Side-chain chemistry of a minibinder against Polyubiquitin-C

The target, Polyubiquitin-C, as modelled here: MQIFIYADRTYTIEVEYHDTVAILKEKFYKKTGINCERQRLRLIHRCKQLEDTRSLSEYNINKESTVYLVHTLLSCKKCPGQK

The starting design, a 94-residue minibinder: GPPPSEDDYYKVTIAMMEEDGKLVLPAFIEQYEGDRVTKFNATLRPINNDILEMTIEAKGRPPRTFTLDVPKSEWGNLELLQRLIIEKVEEYEQ

The site has two parts. One is a sheet face with an adjoining loop, where the target's Ile44, Cys47, Tyr68 and Val70 form a largely hydrophobic patch bordered by Arg42, Lys48 and Gln49. The other is a strand running through Leu73, Leu74, Ser75 and Cys76 toward Lys77. The binder's first strand pairs with it through backbone hydrogen bonds, while its second and third strands cover the patch and its helix lies beside the target's Leu73.

Every structure, gain, loss and tie described here is a computational estimate, not a measurement. Each variant is built on, and compared with, the best design so far, called the template. Mutations always refer to the binder.

Thr13→Glu, in the first strand, lowers predicted affinity. Threonine rests against the target's Arg42 and Val70 and hydrogen-bonds to Thr72, whereas the glutamate variant cannot be placed reliably on the target. An acid near an arginine looks attractive, but this position probably lacks the room or solvent exposure that a longer, charged side chain needs.

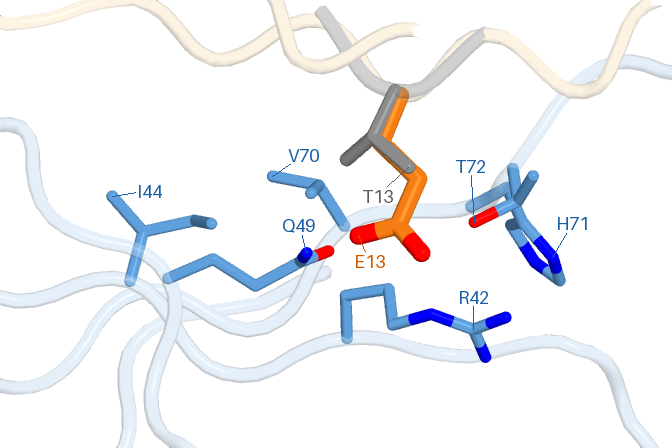
Thr13→Glu laid onto the template's pose, with the old side chain gray, the new one orange, and target residues including Arg42, Val70 and Thr72 blue. Throughout, dashed lines are the polar contacts of just the one model drawn; the description keeps to bonds found in a majority of the models.

Pro26→Phe, in the third strand, is computed to be unfavorable. Proline sits against the target's Cys47, and with phenylalanine no convincing bound arrangement emerges. The large ring may not fit against this loop.

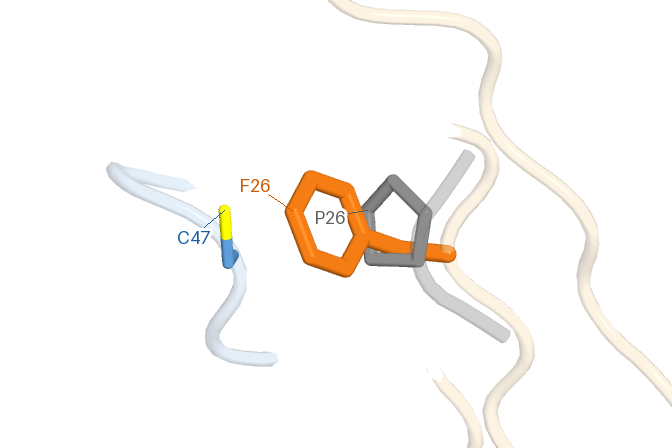
Pro26→Phe beside the target's Cys47.

Tyr10→Trp and Glu33→Asp together leave predicted binding about the same. Tryptophan preserves the backbone hydrogen bond to the target's Ser75 and the contact with Lys77, and adds packing against Ser75. Asp33, in the third strand, forms a salt bridge to that lysine, where glutamate has no lasting partner. The extra contacts bring no net gain, so the template stays.

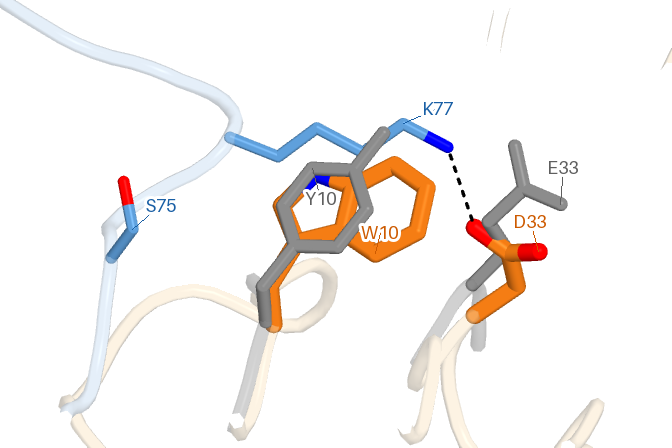
Tyr10→Trp and Glu33→Asp with the target's Ser75 and Lys77.

With Leu78→Lys, in the helix, predicted affinity is higher. Leucine only grazes the target's Leu73, and lysine only grazes Val70 and Leu73, so the contacts do not explain the gain. Lys78 enters the template.

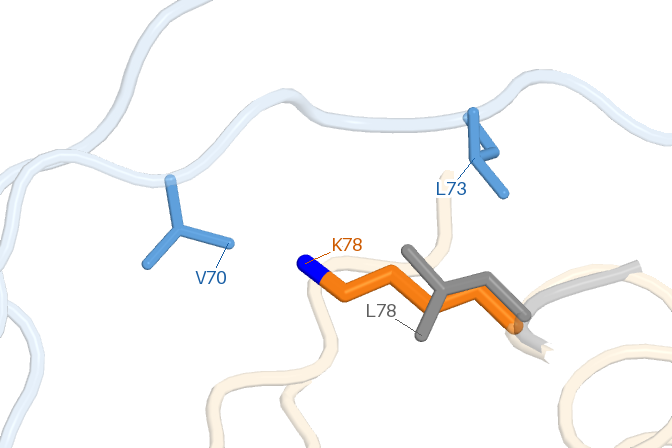
Leu78→Lys near the target's Val70 and Leu73.

Gln82→Lys, one helical turn along, is predicted to stabilize the complex. Glutamine touches the target's Leu73 and hydrogen-bonds to its backbone. Lysine lies against both Leu73 and Ser75 and bonds to the backbone of Leu74 instead. Its longer chain plausibly follows the target strand better while bringing an amino group to a carbonyl. This mutation is carried forward.

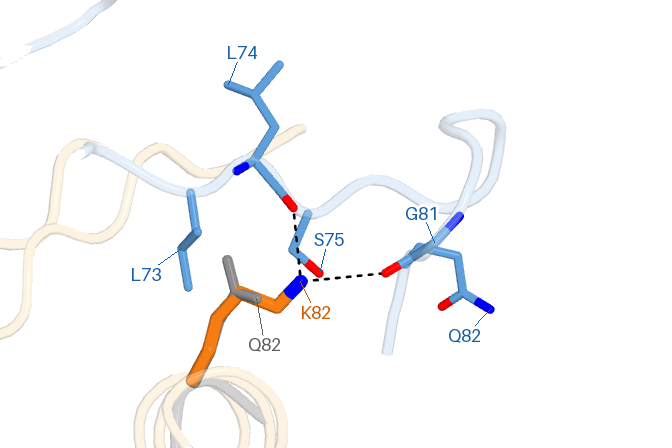
Gln82→Lys with target residues including Leu73, Leu74 and Ser75.

Tyr9→Asn, in the first strand, weakens the modelled interaction. In the current template, tyrosine makes only glancing contact with the target's Ser75 and Cys76, while asparagine settles against Cys76. These contacts do not account for the loss, although asparagine's low preference for strands might.

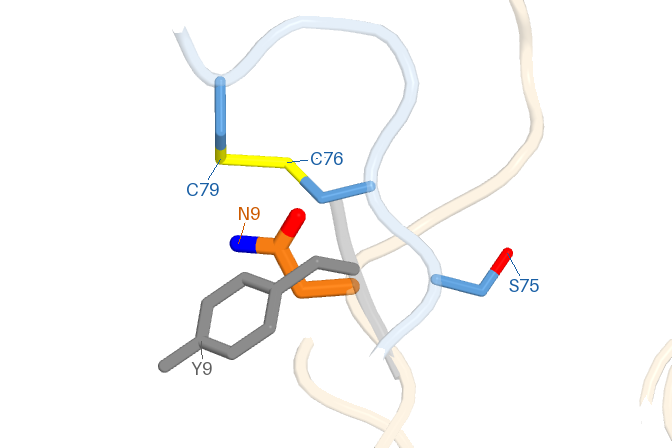
Tyr9→Asn with the target's Ser75, Cys76 and Cys79.

Combining Tyr9→Ile with Phe28→Trp greatly reduces predicted binding. Isoleucine remains peripheral, skimming the target from Ser75 to Lys77. Tryptophan, in the third strand, meets the same target residues as phenylalanine: Ile44, Cys47, Lys48 and Gln49. Elsewhere, the binder's Lys11 moves away from the target's Thr72 and Arg42. The larger ring may shift the binder, but neither mutation is tested alone.

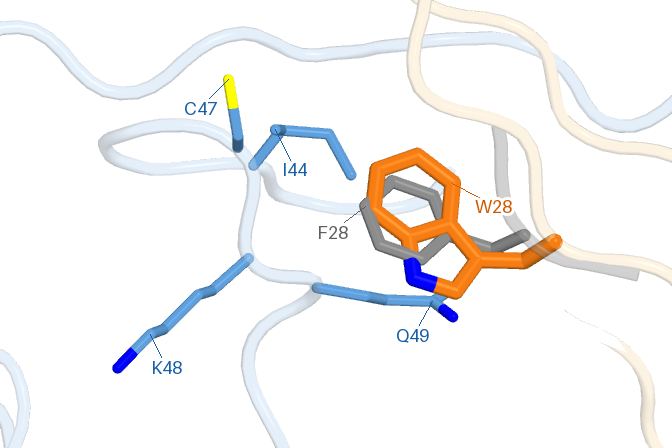
Phe28→Trp against the target's Ile44, Cys47, Lys48 and Gln49.

Glu30→Asp, in the third strand, is predicted to destabilize the complex. Both acids form a salt bridge with the target's Arg42. Aspartate is one methylene shorter, so it may reach the arginine only with poorer geometry.

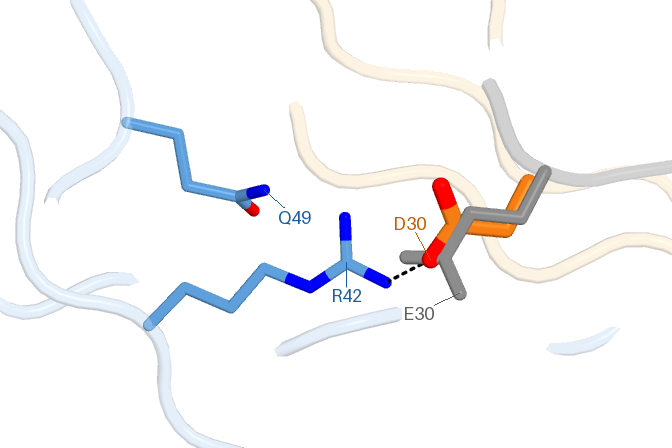
Glu30→Asp with the target's Arg42 and Gln49.

For Met17→Gln, in the second strand, predicted affinity is lower. Methionine lies across the target's Ile44, Cys47 and Tyr68. Glutamine retains Tyr68 and hydrogen-bonds to the Cys47 backbone, but gives up Ile44. The polar bond apparently does not repay the lost hydrophobic packing.

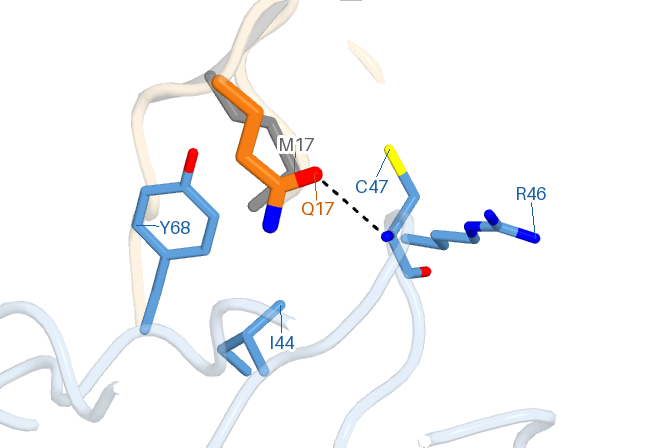
Met17→Gln among the target's Ile44, Arg46, Cys47 and Tyr68.

Tyr9→Thr is computed to be roughly neutral and is not kept. Like tyrosine, threonine just brushes the target's Ser75 and Cys76. An aromatic ring therefore seems dispensable here. Threonine and tyrosine both suit strands better than asparagine does, which fits the earlier suggestion.

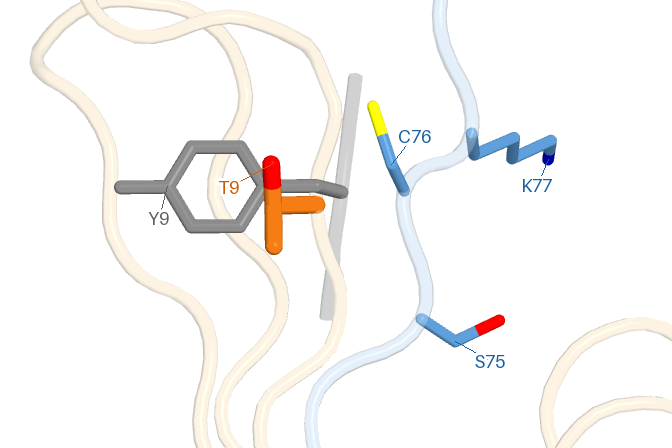
Tyr9→Thr near the target's Ser75, Cys76 and Lys77.

Glu33→Asp on its own improves predicted binding and joins the template. Aspartate again makes the salt bridge to the target's Lys77 that glutamate does not, and the binder's Glu19 gains contact with the target's Cys47. The shorter acid presumably positions its charge better. Trp10 may have masked this benefit earlier, though the template has also changed since then.

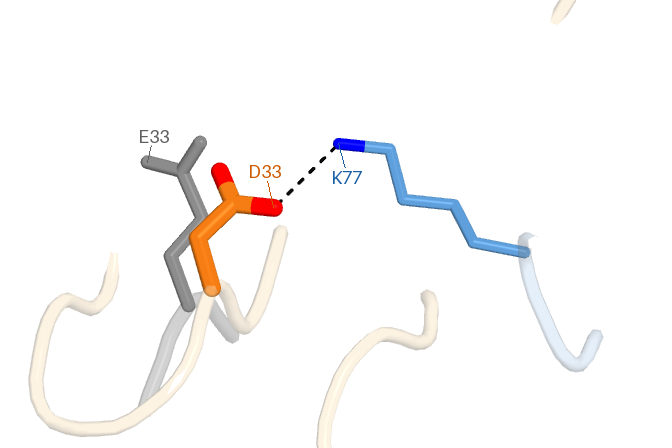
Glu33→Asp beside the target's Lys77.

When Glu30→Asp is paired with Asp33→Gln, the modelled interaction gets much weaker. Position 30 still bridges to the target's Arg42, but neutral Gln33 lets go of the target's Lys77. The binder's Asp8 also loses its backbone hydrogen bond and packing with that lysine, and Tyr10 no longer touches it. Either mutation could contribute to the drop.

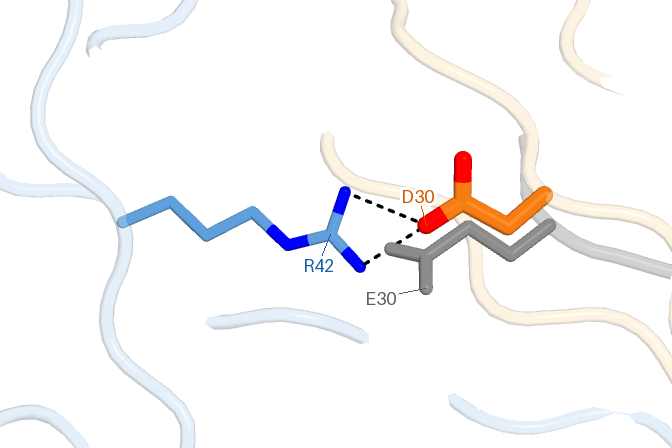
Glu30→Asp in the double variant, with the target's Arg42.

Lys11→Val with Gln31→Trp is computed to be unfavorable. Valine, in the first strand, maintains contact with the target's Thr72 and Leu74 and removes a positive charge near Arg42. Tryptophan, in the third strand, hardly reaches the target's Lys77, just like glutamine. That lysine now bridges to the binder's Asp8 and Glu90 instead of Asp33, while the binder's Thr13 loses its hydrogen bond and Glu19 its contact. This rearrangement may outweigh any relief of repulsion, but it cannot be assigned to one mutation.

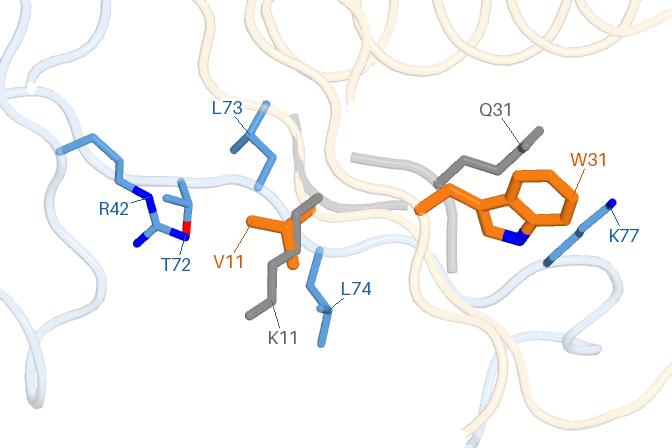
Lys11→Val and Gln31→Trp with target residues including Arg42, Thr72, Leu74 and Lys77.

Ala15→Ser, in the first strand, makes predicted affinity far lower. Alanine lightly touches the target's Ile44 and Val70, and the serine variant has no dependable binding mode. A hydroxyl facing these hydrophobic residues would probably shed water without finding a hydrogen-bond partner.

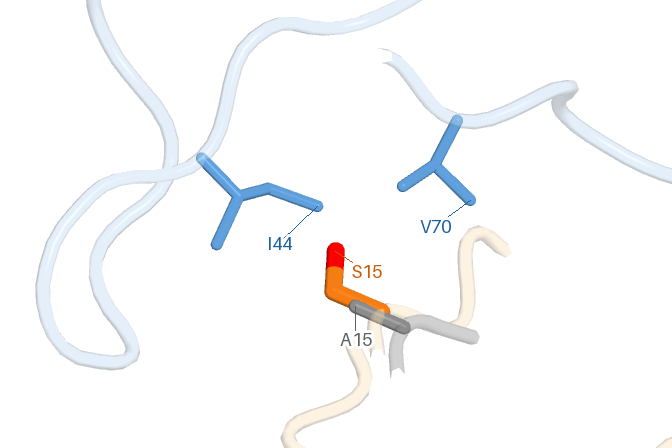
Ala15→Ser laid onto the template's pose, near the target's Ile44 and Val70.

Lys78→Asp is predicted to destabilize the complex severely. Lysine has only marginal contact with the target's Val70 and Leu73, yet with aspartate the binder's placement becomes uncertain. Lysine thus ranks above leucine, with aspartate apparently well behind. Aspartate's poor fit to helices may contribute, but the contacts leave this order unexplained.

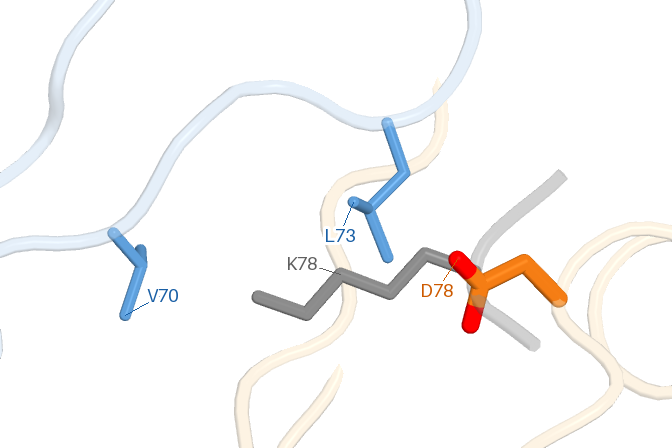
Lys78→Asp near the target's Val70 and Leu73.

Glu30→Asp alone, now on the template carrying Asp33, sharply reduces predicted binding. The salt bridge to the target's Arg42 persists once more, so its presence says little about its quality. This mutation is enough to produce a large loss without Gln33.

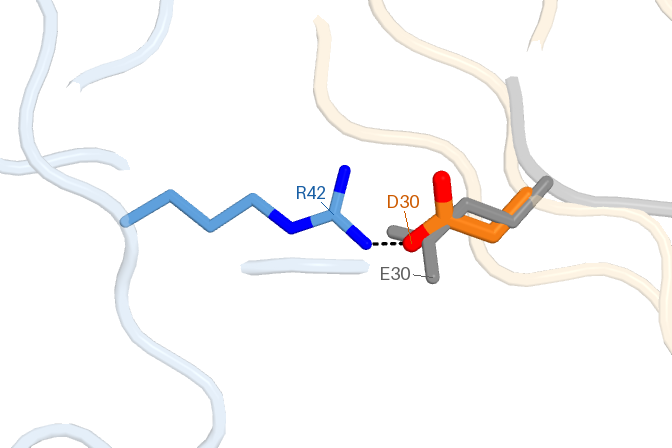
Glu30→Asp beside the target's Arg42.

With Asp33→His, the modelled interaction gets weaker. Histidine forms no lasting contact in place of the salt bridge to the target's Lys77, which also loses its backbone bond to the binder's Asp8 and its packing with Tyr10. New contacts from the binder's Glu6 and Tyr9 to the target's Lys78 and Cys76, respectively, apparently fail to compensate.

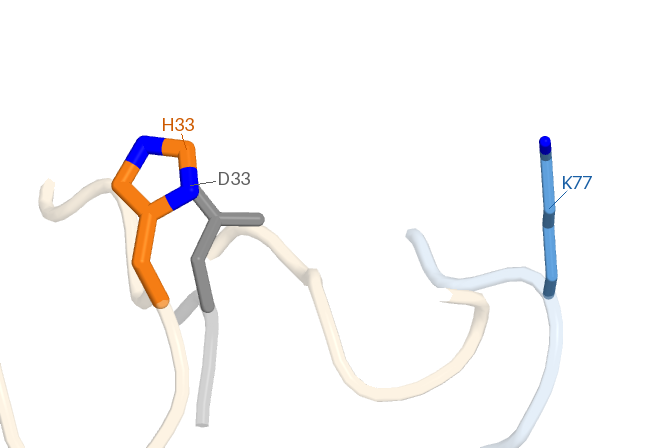
Asp33→His beside the target's Lys77.

Gln31→Glu together with Thr43→Ile gives higher predicted affinity, and both enter the template. Glu31 turns a faint contact with the target's Lys77 into a salt bridge. Ile43, in the fourth strand, reaches the target's Cys47, which threonine does not steadily touch, while the binder's Glu19 leaves that cysteine. Both new contacts make chemical sense, but their contributions cannot be separated.

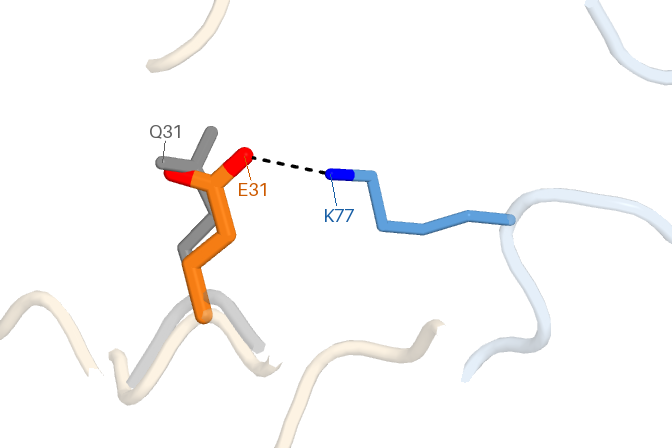
Gln31→Glu beside the target's Lys77.

Glu31→Tyr lowers predicted affinity. Tyrosine merely brushes the target's Lys77, and the salt bridges from both binder positions 31 and 33 disappear. The Asp33 bridge is also lost in the Trp31 variant, suggesting that a bulky ring here disturbs its neighbor.

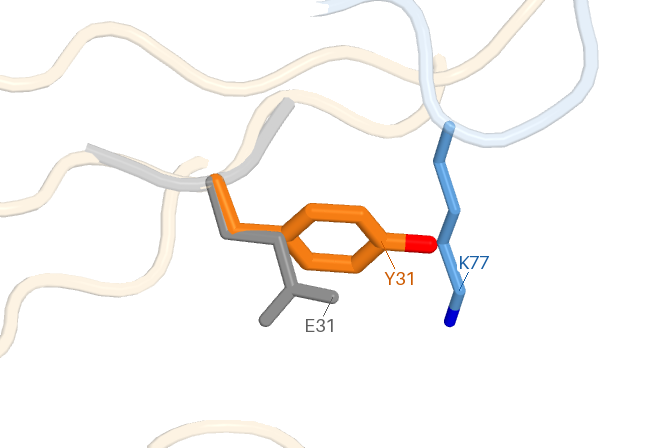
Glu31→Tyr beside the target's Lys77.

The best design overall carries Gln31→Glu, Glu33→Asp, Thr43→Ile, Leu78→Lys and Gln82→Lys. Its predicted binding is far better than that of the starting design, and its interface is modelled with confidence.

Its sequence is: GPPPSEDDYYKVTIAMMEEDGKLVLPAFIEEYDGDRVTKFNAILRPINNDILEMTIEAKGRPPRTFTLDVPKSEWGNKELLKRLIIEKVEEYEQ

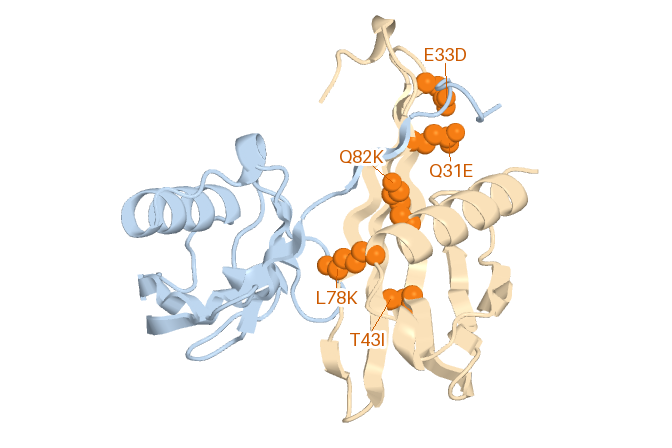
The whole final complex, with the target pale blue, the binder pale orange, and side chains that differ from the start as orange spheres.

Against this target, the predictions favor a binder that pairs with the exposed strand and the residue just beyond it, with the backbones of binder residues 8, 10 and 12 bonding to the target's Lys77, Ser75 and Leu73. Binder position 9 accepts tyrosine or threonine, while the neighboring helix does best with lysines at 78 and 82.

Over the target's Ile44, Cys47 and Val70, they favor close-fitting, mostly nonpolar side chains: the binder's small Thr13, Ala15 and Pro26, together with Met17 and Phe28. Ile43 adds to this surface, although its benefit is seen only alongside Glu31. At the edges, they favor acids of the appropriate length, with Glu30 facing the target's Arg42, and Glu31 and Asp33 facing its Lys77.

The binder changes to avoid, by the same predictions, are added charge or polarity at 13, 15 and 17, aromatic bulk at 26 and 31, asparagine at 9, aspartate at 30 or 78, and loss of the acid at 33. A matching charge is expected to help only where the side chain also fits.